The target was a TF-B3 domain-containing protein from Malvaceae.

Target sequence, possibly a single domain of the protein: MTEIFKVVLDKIKKEKLRFHHNGGALPRGSNDLPVRNENGRSWKFNCKIEGGNCFSISGPEWRSFAKSKVNAMVTLYWEEDEHVYTIRVRN

Starting minibinder sequence: QSPREIFRQALNEVIPGFRNEVPKISRKKMVDDAFEGVKIALEQKGVGLENFSEESIRNAVAEEAEAYVEELVARGELTEAERERHRASQ

This is the structural model for those sequences.
């Protein structure tokens, strides 16, 4: 399990989150990134490389997910064995 | 670890991420993107941006980016023609 980012969301990040990740777990082109939580709920986030291992996550499903999570800690993982991105929220 | 040491670490992580982009983007674009990338990496490492002027960050990024491009040429990973295109593009 590879941690991709861990971030406390704010008013800016709930609209578009930019982060640095040098571990190679993210696709390098623009993609709909399928993400699940531990309860099996799924989203498709817009994920783009913005250069030099800097990425952004955005789009309507990101905004819907992040809207209620300002000040929460959000962590995205890549689960190698299951080939799935998982997202966790900690208040 | 001091803010300066963390800044050096961020540069060393961000700049090499441009390896495959150098022949495709201008020097200005690389420096602009790396500048933003370093700011993001510093925040992730717990270093507030008040520790550095934006000018000092940009200057360090420009210097490291140029050194990296020259390194790629020296290693044969970038042609001299690609370097000149990179430098000439705006």
């Amino acid at each position: 399990m590879t941690e991709i980012f861990k971030v406390v969301l704010d008013k800016i990040k709930k609209e578009k989150l930019r982060f640095h990740h040098n571990g190679g777990a993210l696709p390098r082109g623009s993609n709909d990134l399928p993400v699940r939580n531990e309860n099996g709920r799924s989203w498709k986030f817009n994920c783009k490389i913005e250069g030099g291992n800097c990425f952004s996550i955005s789009g309507p499903e990101w905004r819907s997910f992040a809207k209620s999570k300002v000040n929460a800690m959000v962590t995205l993982y890549w689960e190698e064995d299951e080939h799935v991105y998982t997202i966790r929220v900690r208040n | 670890q001091s803010p300066r040491e963390i800044f050096r670490q961020a540069l060393n992580e961000v700049i090499p991420g441009f390896r495959n982009e150098v022949p495709k983007i201008s020097r200005k674009k690389m420096v602009d993107d790396a500048f933003e990338g370093v700011k993001i990496a510093l925040e992730q490492k717990g270093v507030g941006l008040e520790n550095f002027s934006e000018e000092s960050i940009r200057n360090a990024v420009a210097e490291e980016a140029e050194a990296y491009v020259e390194e790629l040429v020296a290693r044969g990973e970038l042609t001299e023609a690609e370097r000149e295109r990179h430098r000439a593009s705006q």

All structures and effects on binding described here were predicted by computer, not measured in a laboratory.

## Mutant 1

With V14T+E21L+E43W, predicted binding was weaker than for the starting design, which remained the current lead. Neither binder could be placed reliably on the target, so contacts could not explain the effect of these substitutions in helices 1 and 2.

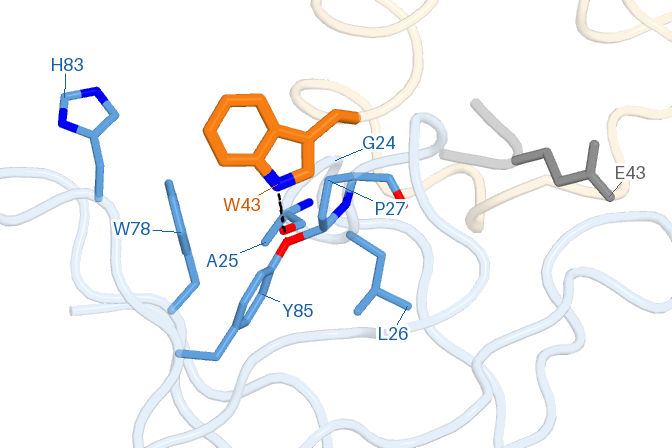
E43W, with the old binder superposed on the new pose, showing the old side chain in gray, the new one in orange and target residues, including Leu26, Trp78 and Tyr85, in blue. Only one of the repeated predictions is pictured each time, with dashes for its possible hydrogen bonds; a bond that most other predictions lack is treated as absent in the text.

## Mutant 2

A41L was predicted to bind far more tightly than the starting design and became the current lead. The complex now had a well-defined arrangement, in which Leu41 on binder helix 2 rested against His20 on a target strand. Leucine probably reached a ring surface that the methyl group of alanine could not cover.

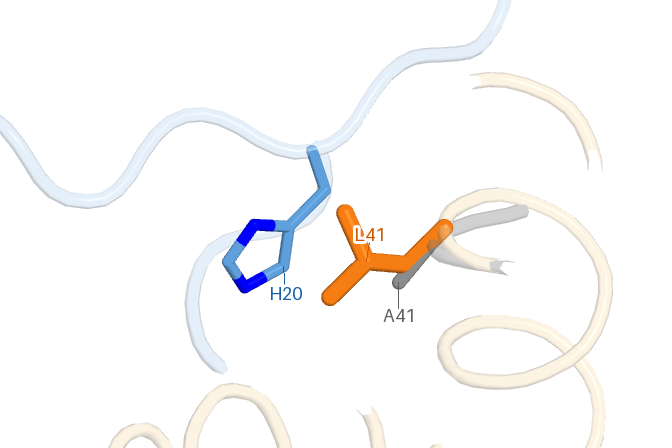
A41L beside target His20.

## Mutant 3

G17S+I40Y+L41A came out far behind the current lead in the prediction, and its placement was uncertain. In the lead, binder Gly17 grazed target Arg28, Gly52 and Asn53, while binder Ile40 lay against target Arg18 and Phe19. Undoing A41L may have been enough to cause the loss, although the other substitutions could have contributed.

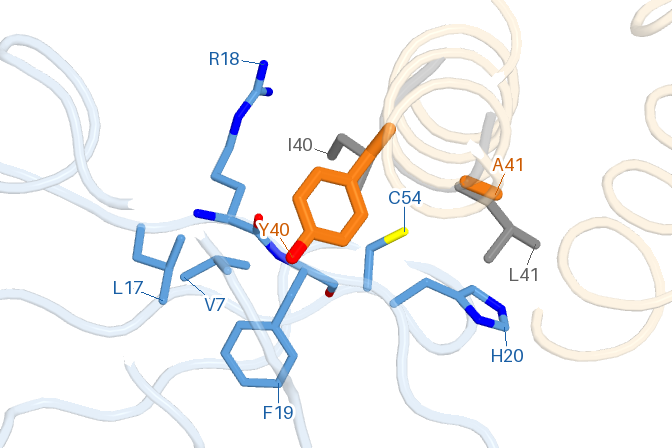
I40Y and L41A, superposed on the earlier pose, with target residues including Arg18, Phe19 and His20.

## Mutant 4

The calculation strongly disfavored E13L+I40V+L41Q and gave no dependable binding geometry. The substitutions removed a binder charge near target His20 and Asn22, shortened the side chain facing target Arg18 and Phe19, and replaced the leucine on target His20 with a polar amide. Poorer nonpolar packing was a plausible cause, but no substitution was isolated.

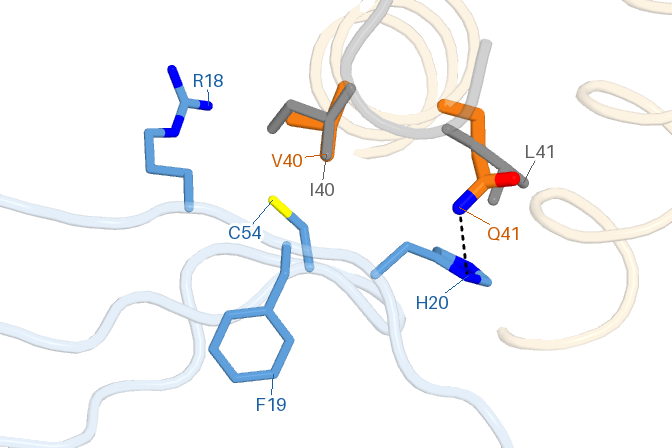
I40V and L41Q with target Arg18, Phe19, His20 and Cys54.

## Mutant 5

E13K alone made predicted binding much weaker. Glu13, on binder helix 1, had only brushed target His20 and Asn22, yet with lysine the binder had no clear position. Such light contact did not explain so large a loss, though a positive charge may have been unwelcome at a site bearing target Lys13 and Arg18.

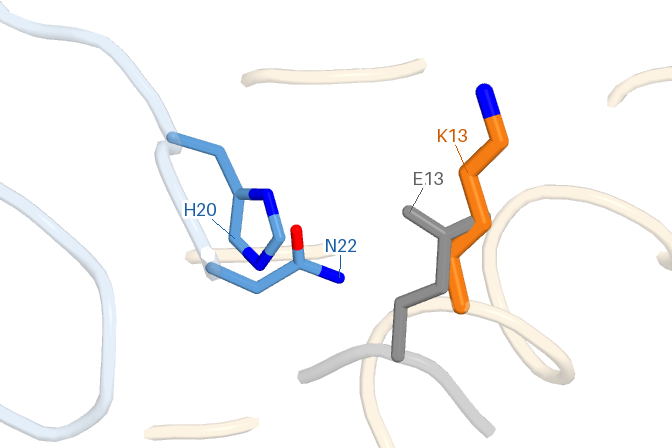
E13K with target His20 and Asn22.

## Mutant 6

F18W+E21R+E43K was predicted to bind far more weakly, with no reliable docking arrangement. In the lead, binder Phe18 covered target Gly51 and Gly52, and binder Glu21 met target Gly51 and hydrogen-bonded to the Gly52 backbone. Binder Glu43 formed a salt bridge with target Lys13, which a lysine would be expected to repel. The larger ring and either charge reversal could each have mattered.

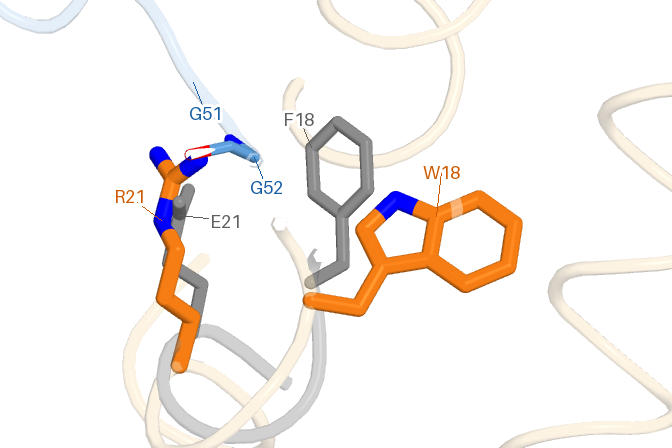
E21R and F18W, overlaid on the earlier pose, with target Gly51 and Gly52.

## Mutant 7

For F18L+D33E+L41E, predicted binding was much weaker and the interface was unresolved. The binder lost its aromatic ring over target Gly51 and Gly52, and its Asp33, which had skimmed target Glu50 and Gly51, was lengthened. A carboxylate also replaced the leucine against target His20, where burying a charge may have been costly.

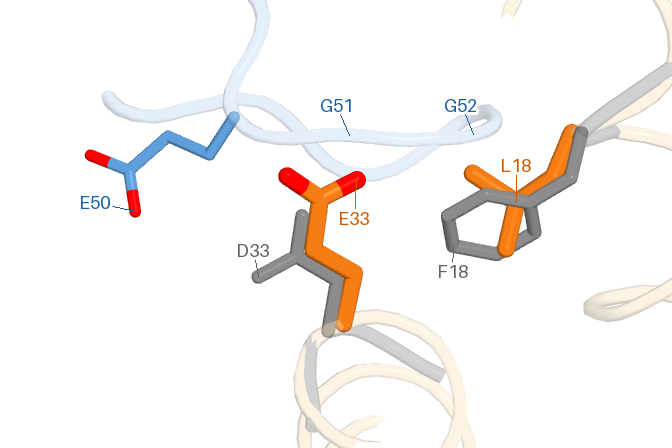
F18L and D33E, superposed on the earlier pose, with target Glu50, Gly51 and Gly52.

## Mutant 8

E13Q+G17D+E21D fell far behind in the prediction and could not be positioned with confidence. Along binder helix 1, it neutralized Glu13, added a side chain near target Gly52 and Asn53, and shortened Glu21. Aspartate might not have reached the target Gly52 backbone, but the individual effects could not be separated.

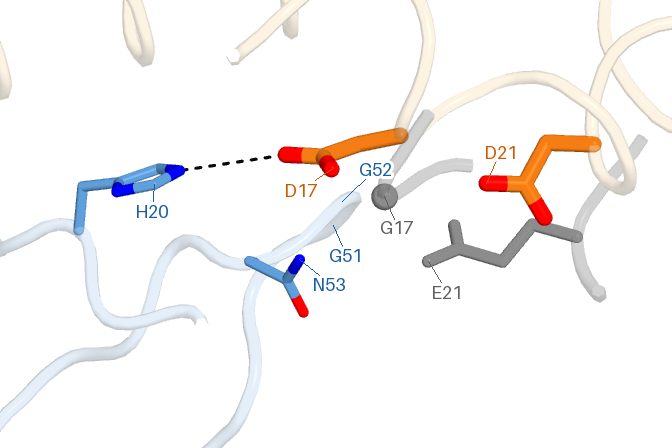
G17D and E21D with target His20, Gly51, Gly52 and Asn53.

## Mutant 9

Q9E+A10V+K24R came out ahead in the prediction and joined A41L in the current lead. Binder positions 9 and 10 in helix 1, and 24 in a loop, made no persistent target contact before or after. However, binder Glu13 now settled against target His20 and Asn22 and hydrogen-bonded to the latter, suggesting an indirect adjustment in how helix 1 sat.

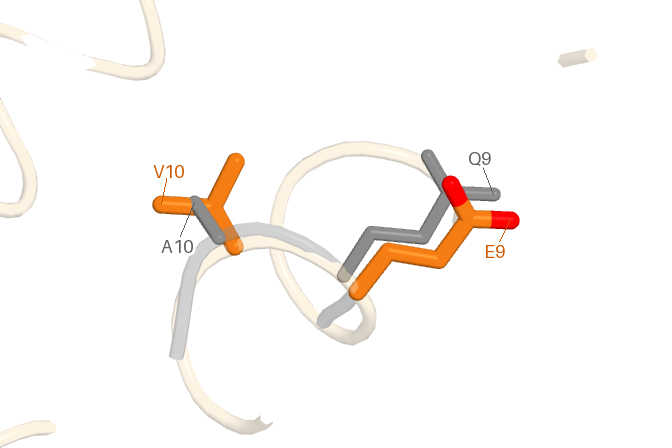
Q9E and A10V, with no target residue near enough to draw.

## Mutant 10

G17D was predicted to bind more weakly than the new lead. Whereas binder Gly17 had scarcely met target Gly52 and Asn53, aspartate pressed against both and hydrogen-bonded to target His20 and Asn53. Meanwhile, packing was lost between binder Glu13 and target Asn22, and between binder Gln44 and target Phe19. The local gains apparently came at the expense of the wider fit.

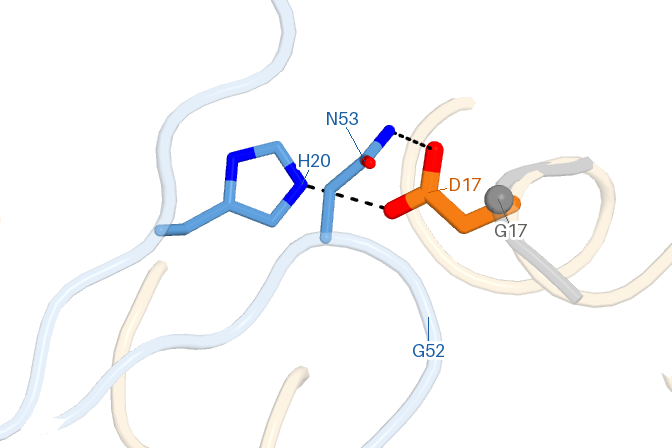
G17D with target His20, Gly52 and Asn53.

## Mutant 11

V14H+G37I+E43D was heavily disfavored by the calculation, which left its orientation uncertain. Binder Val14 and Gly37 had lightly touched target His20 and Cys54, respectively, so larger side chains may have crowded the interface. Shortening binder Glu43 could also have strained its salt bridge to target Lys13.

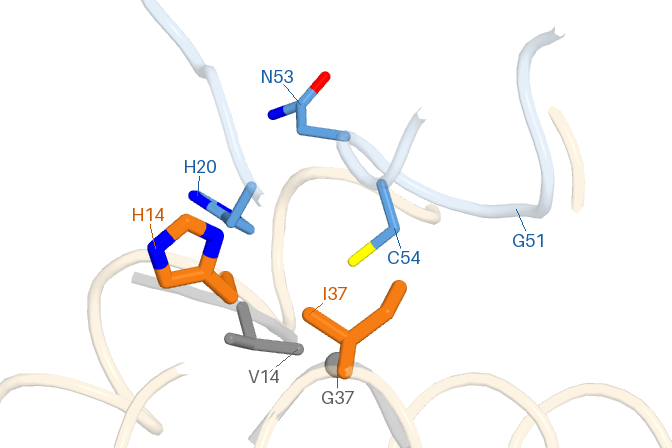
G37I and V14H, overlaid on the earlier pose, with target His20, Gly51, Asn53 and Cys54.

## Mutant 12

With R8E+V22I+E64R, predicted binding was stronger, and all three substitutions were carried into the current lead. Neither the old nor the new residues, in binder helices 1 and 3, consistently touched the target. Contacts did not explain the gain, which might have reflected altered charge distribution or packing within the binder.

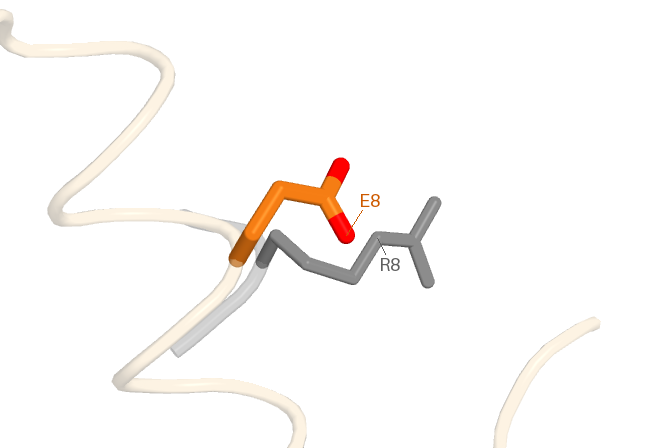
R8E, with no target residue within drawing distance.

## Mutant 13

F18Y+L41M+E43Q gave much weaker predicted binding and no trustworthy placement. It added a hydroxyl to the binder ring over target Gly51 and Gly52, put a more flexible chain opposite target His20, and removed the charge paired with target Lys13. Although each substitution was chemically conservative, the combination was poorly tolerated.

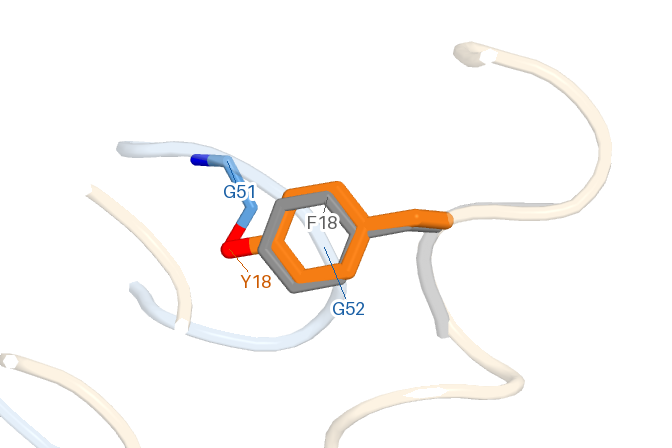
F18Y, superposed on the earlier pose, with target Gly51 and Gly52.

## Mutant 14

The prediction put E13L+D33A+E36Y far behind the current lead. Binder Leu13 still lay against target His20 but lacked the glutamate's packing and hydrogen bond with target Asn22. Binder Ala33 sat against target Glu50, which aspartate had only skimmed, and binder Tyr36 contacted target Arg18 without the salt bridge that glutamate had made.

Elsewhere, binder Val14 and Phe18 gained packing with target His20 and Cys54, respectively, and binder Glu21 formed a salt bridge with target Arg28. However, binder Ile40 lost its packing against target Arg18, and binder Gln44 lost both its packing against target Phe19 and its hydrogen bond to the His20 backbone. The new contacts seemingly could not make up for those given up.

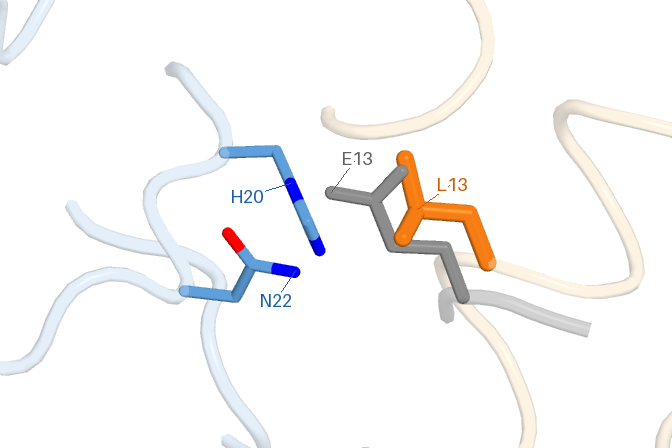
E13L with target His20 and Asn22.

## Mutant 15

Q44T was predicted to bind much more weakly. In the lead, Gln44 on binder helix 2 lay along target Phe19 and His20 and hydrogen-bonded to the His20 backbone, whereas the mutant had no well-defined binding mode. Threonine was probably too short to make that bond, and its branched side chain may also have suited the helix less well.

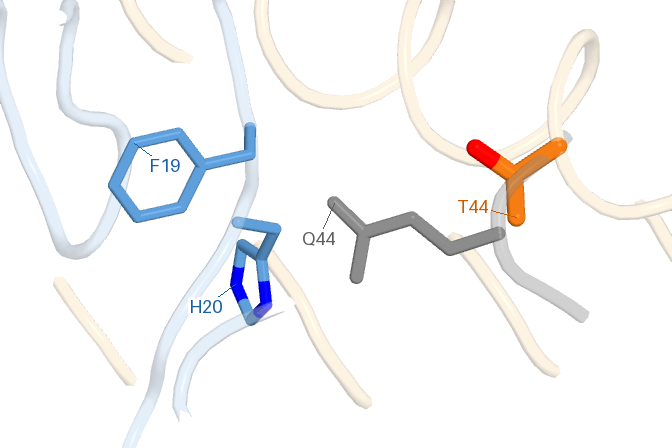
Q44T with target Phe19 and His20.

## Mutant 16

E21V+D33N+Q44S was strongly disfavored by the calculation, and its position on the target was unclear. It replaced the binder side chains that hydrogen-bonded to the target backbone at Gly52 and His20, and neutralized the aspartate near target Glu50. Serine, like threonine, may have lacked the reach of glutamine, although its effect was not isolated.

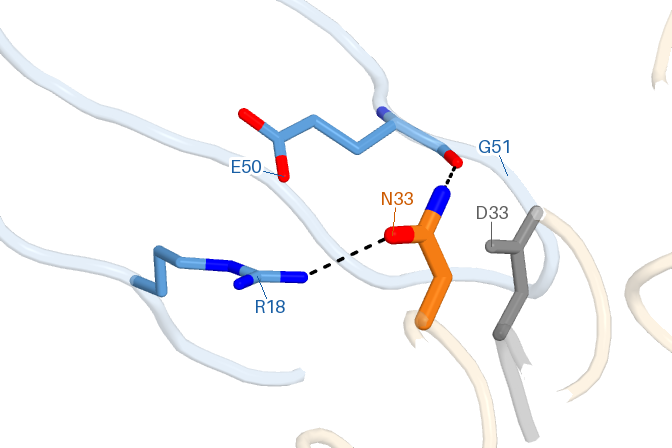
D33N with target Arg18, Glu50 and Gly51.

## Final design and interface preferences

The best design was mutant 12, which carried R8E+Q9E+A10V+V22I+K24R+A41L+E64R. It was predicted to bind far more tightly than the starting design, through a confidently modelled interface.

Final sequence: QSPREIFEEVLNEVIPGFRNEIPRISRKKMVDDAFEGVKILLEQKGVGLENFSEESIRNAVAERAEAYVEELVARGELTEAERERHRASQ

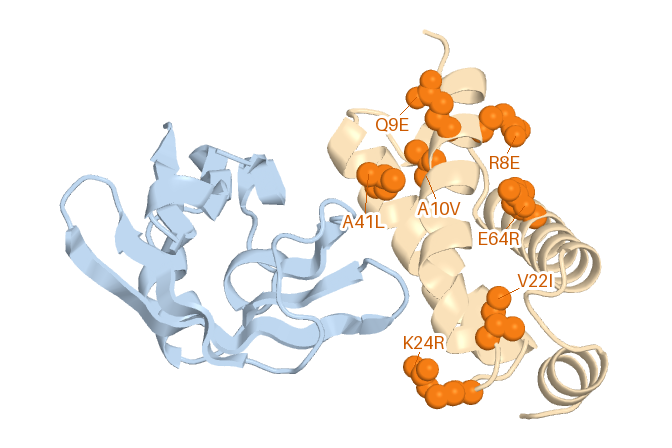
The final complex, with the target in pale blue, the binder in pale orange and side chains that differ from the start as orange spheres.

On binder helix 2, the predictions favored leucine at position 41 against target His20, and glutamine at position 44 reaching target Phe19 and the His20 backbone. Single substitutions supported both choices. Alongside them, the binder's nonpolar Ile40 covered target Arg18 and Phe19, while its acidic Glu36 and Glu43 paired with target Arg18 and Lys13, respectively.

On binder helix 1, the favored residues were Glu13 at target His20 and Asn22, aromatic Phe18 over target Gly51 and Gly52, and Glu21 bonded to the target Gly52 backbone. Preferences at binder positions 18, 21, 36, 40 and 43 were less certain, because these were changed only in combination.

The predictions argued against lysine at binder position 13, alanine at 41, a shorter side chain at 44 and aspartate in place of Gly17, despite the hydrogen bonds it added. More tentatively, they disfavored polar residues at 41, added bulk at 14 and 37, and loss of the interface glutamates. Once the interface was established, further predicted gains came only from substitutions outside it that left its side chains intact.